Student: An aspartate on one of the target's helices sits among three side chains of our starting nanobody. The target is a putative bacterial CheA histidine kinase, possibly just one domain.

Target sequence: MGARSDLDSTFDYEIVDEFLEHYSMMVDSMDIMIIDLSKPNMYEQSIDELFRVFHNIKSASSYLKISQMAKLAAFVEDALENIRTNHSSANEETINWLLEISDMFNAWKNDLTLDKELSRIKFSLLKLPDLENN

Starting nanobody: QVQLVESGGGLVQAEGSLRLSCLVSGDIFSEAALGWYRQAPGKQREFVARINSEGRIIYADSVRGRFTISKDNSKKTLYLQMGSLQPEDTAVYYCRLDGDDVYWGQGTQVTVSS

Computed backbone of the complex, before any changes:
């Protein structure tokens, strides 16, 4: 049984459908926000938006009992909070790590759309990059 | 040992086209995420485009619609087709491979004249 079917069997159809719509919009917007972290004039807006995106995913996926999604979103949210206190542009390693994070959330979007089992978290994503500037 | 060698750079007039190639030595090509970055004089290196091992593609806003990233696993070659080139696209273009480690090429110069 696929991930969409599992959700539909446990939660109201309307709740699951609303989640997937919002999830898809948030995931589709991630890459632009991530790339903009490298631009000094866009950094503050983009990191705040990314923080809110992962916060919202964490909250929604926790409610729907999608535990690996909630755990990764929480991990990324914590990392973004740490980065946000620096008030500088993100380095190349941080940008690349976030793009790999985006790959994972996009893979889950595809899994849900196609009613597949959720892909396993790539182990390398759980190692934080060097967050120091330069 | 993994090596990345870019080619295809040069001088081109505005609105022109170029195709960059990045030949990768080693067996990790098909499993890696691959990308293009560029660095203009006096600026930080910036993201251009990325293709992951499953074919998911990401572009910087400044190049979306004008540039196309692609790869050929059998030739272990990453491509960047650049169209509608403008003077602000002038930079050294670098190929990047993200496997277990990060690898960069030496870069190829692209110069767009007005």
């Amino acid at each position: 049984m696929g991930a969409r079917s599992d959700l539909d069997s446990t939660f109201d159809y309307e709740i699951v459908d609303e989640f997937l719509e919002h999830y898809s919009m948030m995931v589709d917007s991630m890459d632009i926000m991530i790339i903009d972290l490298s631009k000094p004039n866009m950094y503050e807006q983009s990191i705040d938006e990314l923080f809110r995106v992962f916060h919202n995913i964490k909250s929604a996926s926790s409610y729907l009992k999608i535990s690996q999604m909630a755990k990764l979103a929480a991990f990324v949210e914590d990392a973004l909070e740490n980065i946000r206190t620096n008030h500088s542009s993100a380095n190349e390693e941080t940008i690349n790590w976030l793009l790999e994070i985006s790959d994972m959330f996009n893979a889950w979007k595809n899994d849900l759309t196609l009613d597949k089992e959720l892909s396993r978290i790539k182990f390398s994503l759980l190692k934080l990059p060097d967050l120091e500037n330069n | 040992q993994v090596q990345l060698v870019e080619s295809g750079g040069g001088l081109v007039q505005a609105e022109g086209s170029l195709r960059l190639s990045c030949l990768v030595s080693g067996d990790i090509f098909s499993e890696a995420a691959l990308g293009w970055y560029r660095q203009a004089p006096g600026k930080q290196r910036e993201f251009v485009a990325r293709i992951n091992s499953e074919g998911r593609i990401i572009y910087a806003d400044s190049v979306r619609g004008r540039f196309t990233i692609s790869k050929d696993n059998s030739k272990k070659t990453l491509y960047l087709q650049m169209g509608s080139l403008q003077p602000e696209d002038t930079a050294v273009y670098y190929c990047r491979l993200d496997g277990d480690d990060v690898y960069w090429g030496q870069g190829t110069q692209v110069t767009v004249s007005s």

Tutor: That is the target's Asp103, met by the nanobody's Arg50, Asn52 and Arg56. Numbering runs sequentially along each chain, without an antibody scheme. All structures and outcomes here are computed predictions, not assay measurements.

Student: The first trial makes Arg56Lys and Ile58Val in CDR2. Arg56 forms salt bridges with the target's Asp31 and Asp103, hydrogen-bonds to its Ser102 and rests against its Asn106; Ile58 lies against its Asp31. Which way does affinity move?

Tutor: Neither way, really, in the prediction, so the start remains the running best. Lysine preserves all of arginine's contacts, probably because it is also long and positive. Valine keeps the target's Asp31 and adds its Ile35.

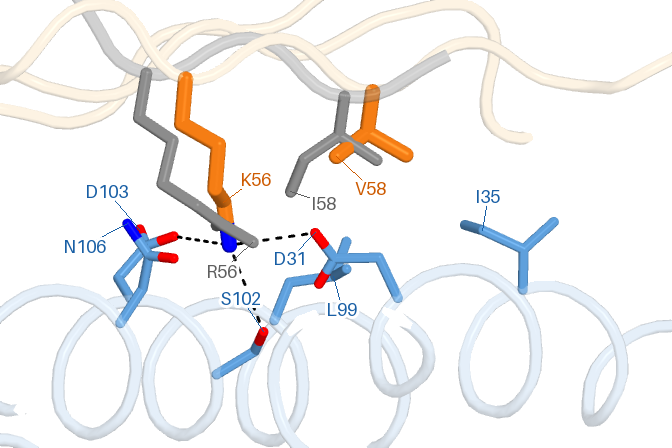
Arg56Lys and Ile58Val near the target's Asp31, Ile35 and Asp103, with old side chains gray, new ones orange and target residues blue. Here and below, any dashes link polar atoms that lie close in one sampled model; the text goes by what most predictions agree on, which may be fewer bonds.

Student: Next come Arg56Asn and, in CDR3, Asp98Gln. Asp98 sits near a like charge, the target's Glu100. Tighter or looser?

Tutor: Far looser, as modelled, with no reliable placement on the target. Losing the Arg56 salt bridges may outweigh any relief from repulsion, though the substitutions aren't separated here.

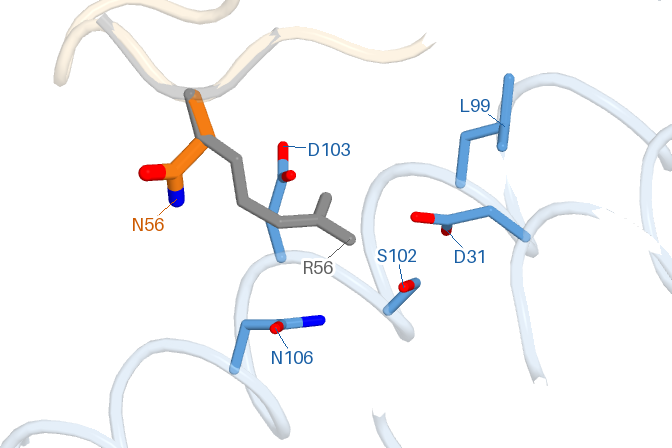
Arg56Asn laid onto the earlier pose, near the target's Asp31 and Asp103.

Student: Would you keep Arg56Gln with Val102Thr? The nanobody's Val102, in CDR3, only grazes the target's Glu93.

Tutor: Drop it; predicted binding suffers badly, and no convincing complex emerges. Glutamine is longer than asparagine but equally uncharged, so I suspect the missing charge again.

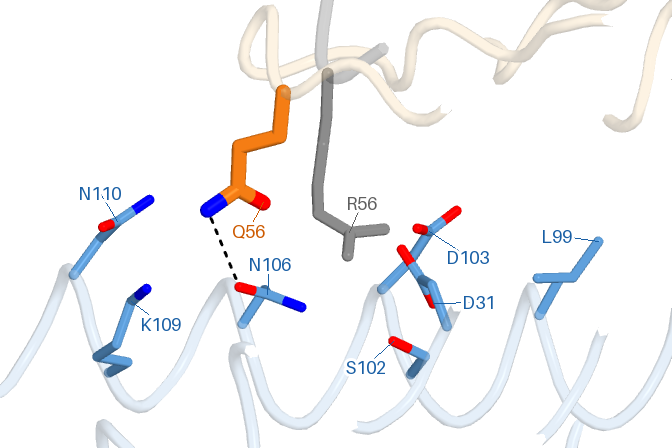
Arg56Gln near the target's Asp31, Asp103 and Asn106.

Student: Asn52, in CDR2, nestles against the target's Asp103 and hydrogen-bonds to it. Is Asn52Tyr neutral?

Tutor: No, it is predicted to be very detrimental, leaving the docking uncertain. The ring is probably too bulky to make that close hydrogen bond.

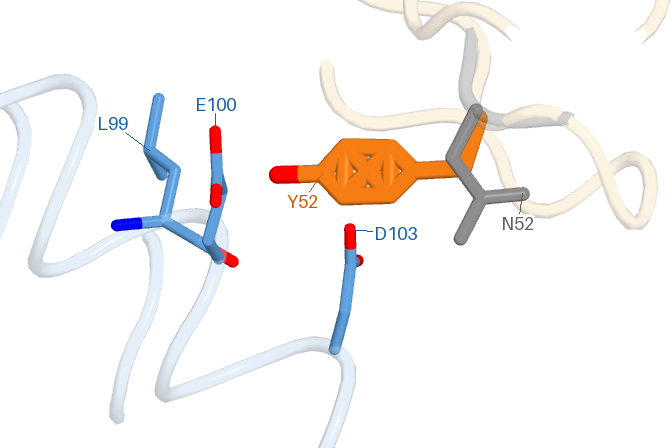
Asn52Tyr laid onto the earlier pose, near the target's Leu99 and Asp103.

Student: Arg96, in CDR3, forms a salt bridge with the target's Glu93 and leans on its Asn96. Does Arg96Ile favour or disfavour the complex?

Tutor: The prediction favours it, making this the running best. Isoleucine only brushes the target's Asn96, but the nanobody's Tyr37 now meets the target's Glu92, Asp98 rests against Glu100, and the nanobody's Asp61 no longer sits near the like-charged target Asp36. Removing the long arginine may let the surfaces settle differently.

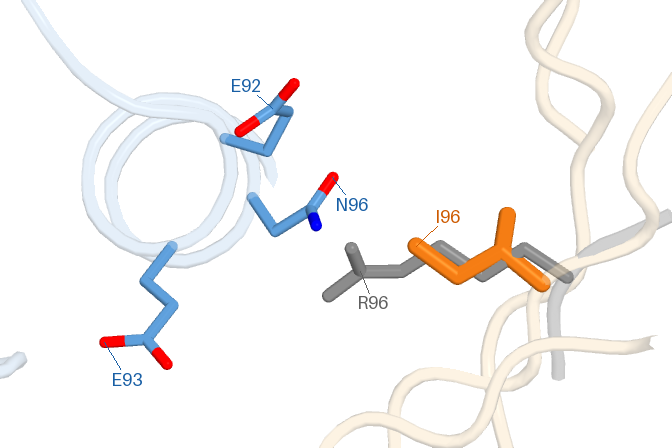
Arg96Ile near the target's Glu92, Glu93 and Asn96.

Student: Arg50, in CDR2, lies against the target's Leu99 and pairs with its Asp103, Asn52's partner. What happens with Arg50Tyr and Asn52His together?

Tutor: Predicted binding falls sharply, with no dependable pose. Two partners of Asp103 change at once, a likely cause, but I can't divide the blame.

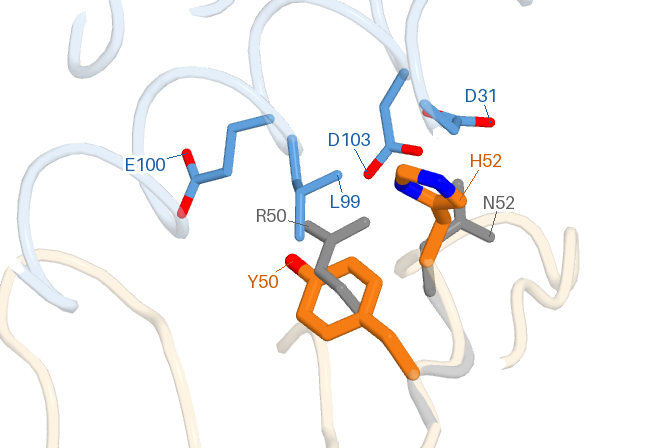
Arg50Tyr and Asn52His laid onto the earlier pose, near the target's Leu99 and Asp103.

Student: Now Ile96Tyr and Asp101Ile, both in CDR3. Ile96 skims the target's Asn96, and Asp101 has no consistent contact. Does affinity go up or down?

Tutor: Up, in the prediction, and both enter the running best. Tyrosine still only skims Asn96 and Ile101 makes no lasting contact, so contacts don't explain the gain. Shedding a negative charge near an acidic surface might help.

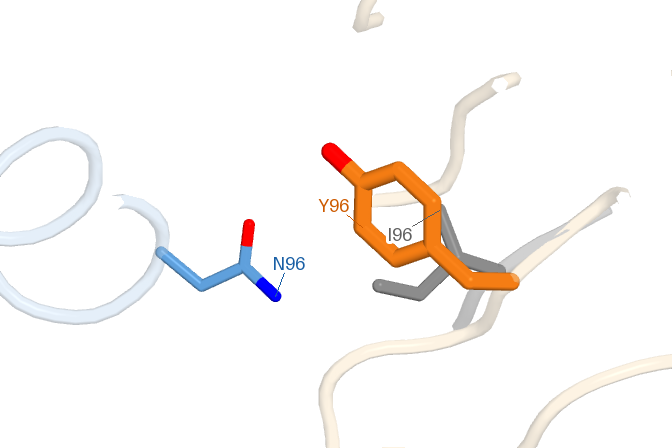
Ile96Tyr beside the target's Asn96.

Student: Arg50 now also pairs with the target's Glu100, while Arg56 still spans its Asp31 and Asp103. Tighter or looser after Arg50Gln and Arg56Gln?

Tutor: Much looser, by prediction, and the nanobody finds no trustworthy position. Glutamines can donate hydrogen bonds, but presumably can't replace two positive charges facing three carboxylates.

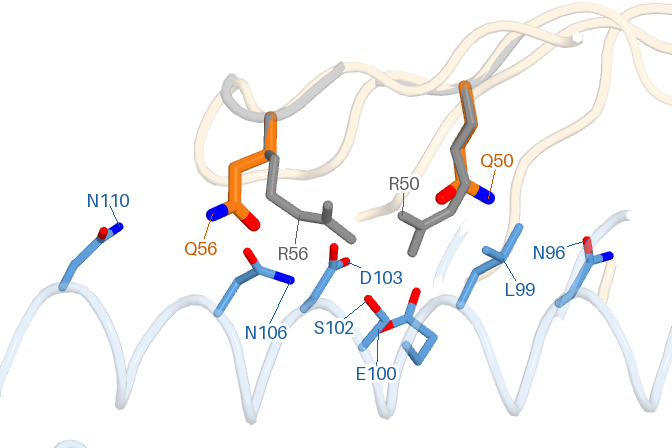
Arg56Gln and Arg50Gln laid onto the earlier pose, near the target's Glu100 and Asp103.

Student: Keep or drop Ile58Leu with Tyr59Lys, in CDR2? Ile58 contacts the target's Asp31, and Tyr59 lightly touches its Ile35.

Tutor: Drop it; predicted binding weakens. Leucine reaches the target's Ile35 and Leu99 as well as Asp31, and lysine still grazes Ile35. The contacts don't account for the loss, and touching more residues evidently needn't mean fitting better.

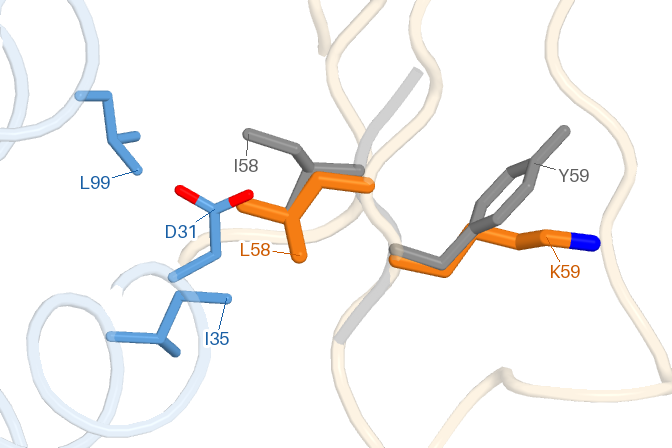
Ile58Leu and Tyr59Lys near the target's Asp31, Ile35 and Leu99.

Student: Is Asn52Trp, replacing that hydrogen-bond partner of the target's Asp103, a neutral change?

Tutor: No, it is computed to be strongly detrimental. Tryptophan presses against the target's Leu99 and Asp103 without the hydrogen bond. Arg50 loses its bridge to Asp103, Arg56 loses its bond to the target's Ser102, and the nanobody's Glu54 ends up near Asp103, like charge to like. Bulk here seems to disrupt the surrounding network.

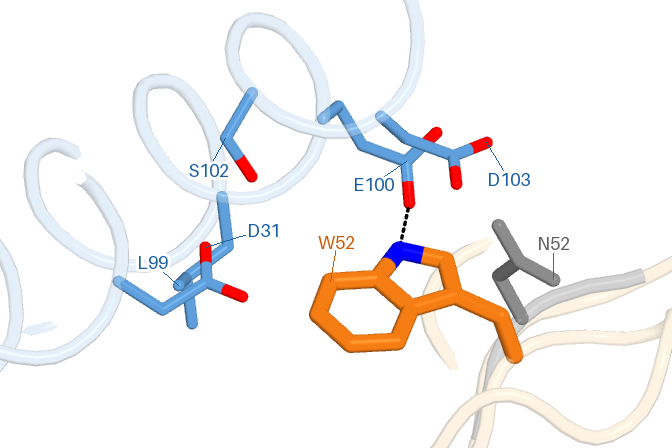
Asn52Trp near the target's Leu99, Ser102 and Asp103.

Student: Take Arg50Lys with Tyr96Asp. Arg50 engages the target's Leu99, Glu100 and Asp103; Tyr96 brushes its Asn96. Is the complex favoured?

Tutor: It is heavily disfavoured in the prediction, with no credible arrangement. Lysine may not span two carboxylates as arginine does, and aspartate brings negative charge toward an acidic helix. Either could be responsible.

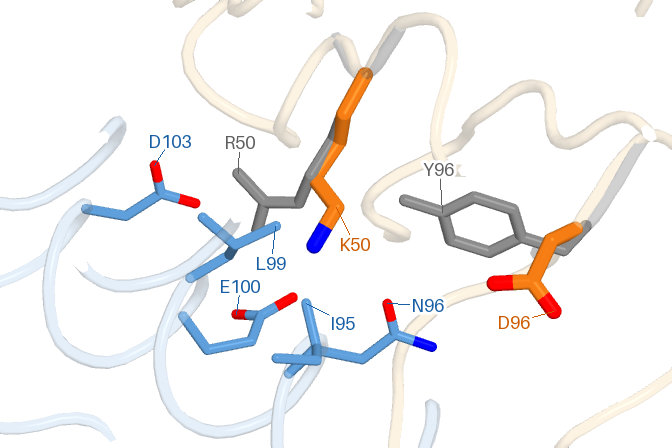
Arg50Lys and Tyr96Asp laid onto the earlier pose, near the target's Asn96, Glu100 and Asp103.

Student: What if Arg56Asn comes alone, replacing the arginine between the target's Asp31 and Asp103?

Tutor: Predicted binding decreases greatly. Asparagine holds no stable contact with the target, so this substitution is damaging by itself. Alongside the tolerated lysine variant, that suggests a need for reach and positive charge.

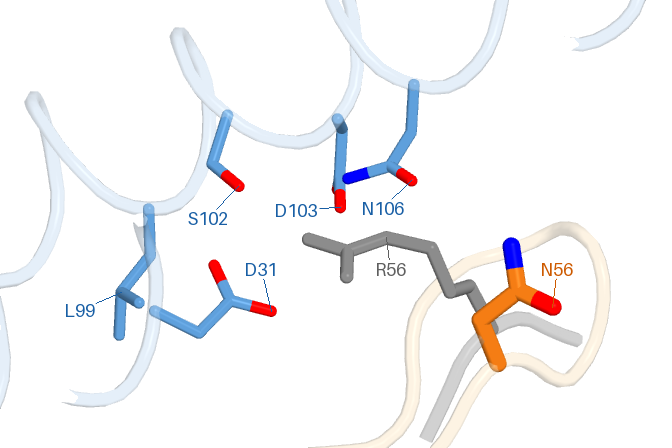
Arg56Asn near the target's Asp31, Ser102 and Asp103.

Student: Consider Ile58Val, Tyr59Phe and Val102Ser. Ile58 rests on the target's Asp31, Tyr59 grazes its Ile35, and Val102 now grazes its Asn96. Which way does affinity shift?

Tutor: Upward, as predicted, and all three join the running best. Val58 and Phe59 keep the old contacts, while the nanobody's new Ser102 hydrogen-bonds to the target's Asn96. In the framework, Tyr37 gains contact with that asparagine, and Arg45 with the target's Glu92. The hydrogen bond is a plausible contributor, but no variant isolates it.

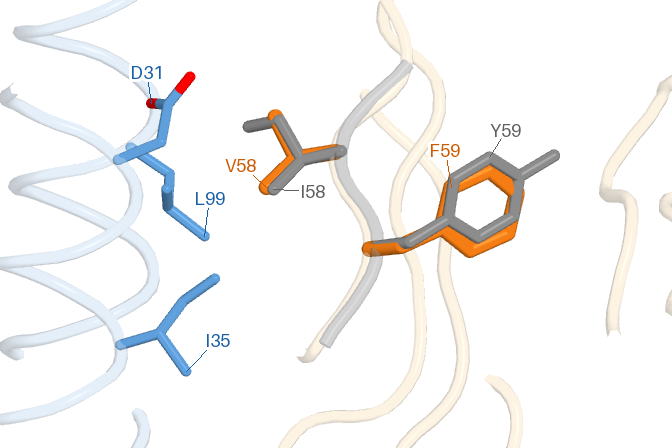
Ile58Val and Tyr59Phe near the target's Asp31, Ile35 and Leu99.

Student: The nanobody's Tyr96 now sits snugly against the target's Asn96. Tighter or looser with Tyr96Leu?

Tutor: Looser, in the model. Leucine hardly reaches the asparagine, Tyr37 loses its packing there, and Arg50 loses its bridge to the target's Glu100. The tyrosine ring may help hold neighbouring contacts in place.

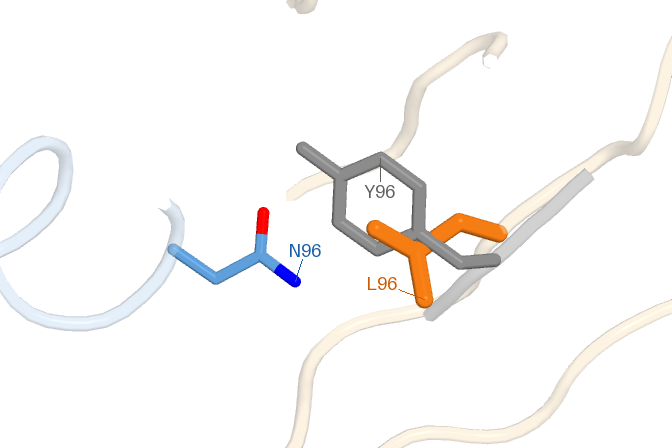
Tyr96Leu beside the target's Asn96.

Student: Would you keep Tyr96His, which puts a different ring at that same contact?

Tutor: Drop it; predicted binding suffers. Histidine hydrogen-bonds to the target's Asn96, but Tyr37 again loses its packing. Tyrosine's broader surface seems worth more than that bond.

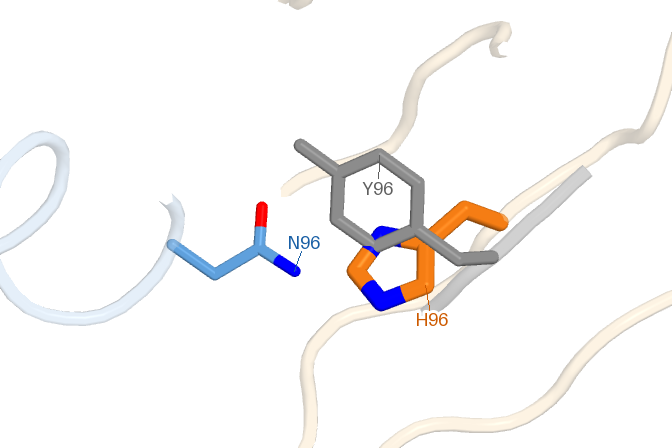
Tyr96His beside the target's Asn96.

Student: Are Arg50Ser and Asp98Ser neutral together? Arg50 bridges the target's Glu100 and Asp103, and Asp98 remains near Glu100.

Tutor: No, predicted binding is far weaker, and the pose becomes unreliable. Serine lacks arginine's reach and charge, which probably outweighs any repulsion removed with Asp98.

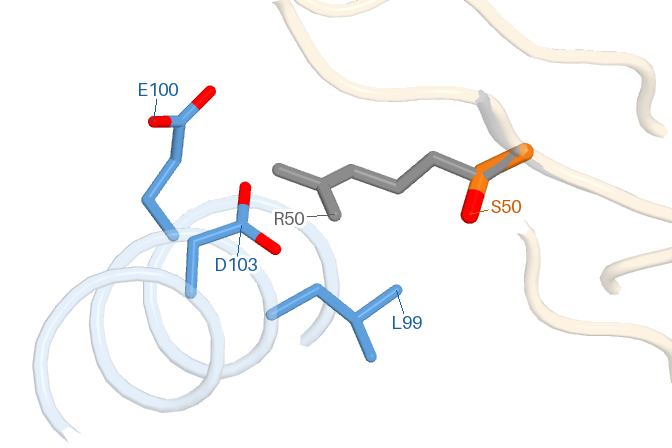
Arg50Ser laid onto the earlier pose, near the target's Leu99, Glu100 and Asp103.

Student: Which design is best overall?

Tutor: The one carrying Ile58Val, Tyr59Phe, Arg96Tyr, Asp101Ile and Val102Ser. It is predicted to bind far better than the start, with a confidently modelled interface.

Final nanobody: QVQLVESGGGLVQAEGSLRLSCLVSGDIFSEAALGWYRQAPGKQREFVARINSEGRIVFADSVRGRFTISKDNSKKTLYLQMGSLQPEDTAVYYCYLDGDISYWGQGTQVTVSS

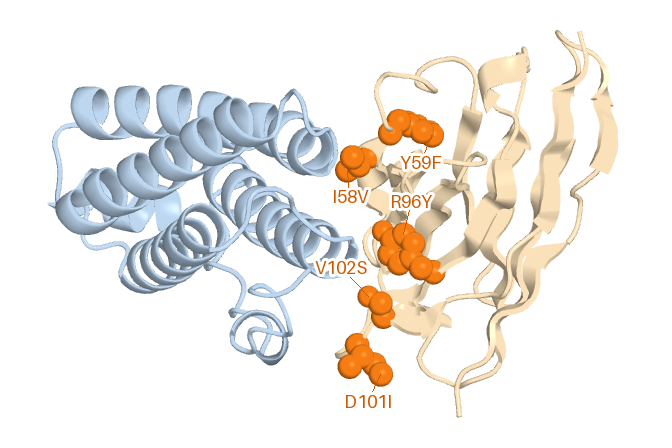
The whole final complex, target pale blue and nanobody pale orange, with side chains that differ from the start as orange spheres.

Student: So what does this target want from a binder?

Tutor: The predictions favour long, positive side chains at nanobody positions 50 and 56, facing the target's Asp31, Glu100 and Asp103, with a small hydrogen-bonding asparagine at 52. Lysine looks tolerable at 56; every variant lacking Arg50 fares badly, though each carries another substitution.

Around the target's Asn96, they favour tyrosine at nanobody position 96 over leucine or histidine, alongside Tyr37 and possibly serine at 102. In the framework, Phe47 covers the target's Ile35 and Leu99, while Arg45 and Trp104 rest on its Glu92. Valine or isoleucine serves at 58.

They argue against uncharged replacements for the two CDR2 arginines, bulky rings at 52 and, less certainly, added negative charge facing this acidic surface.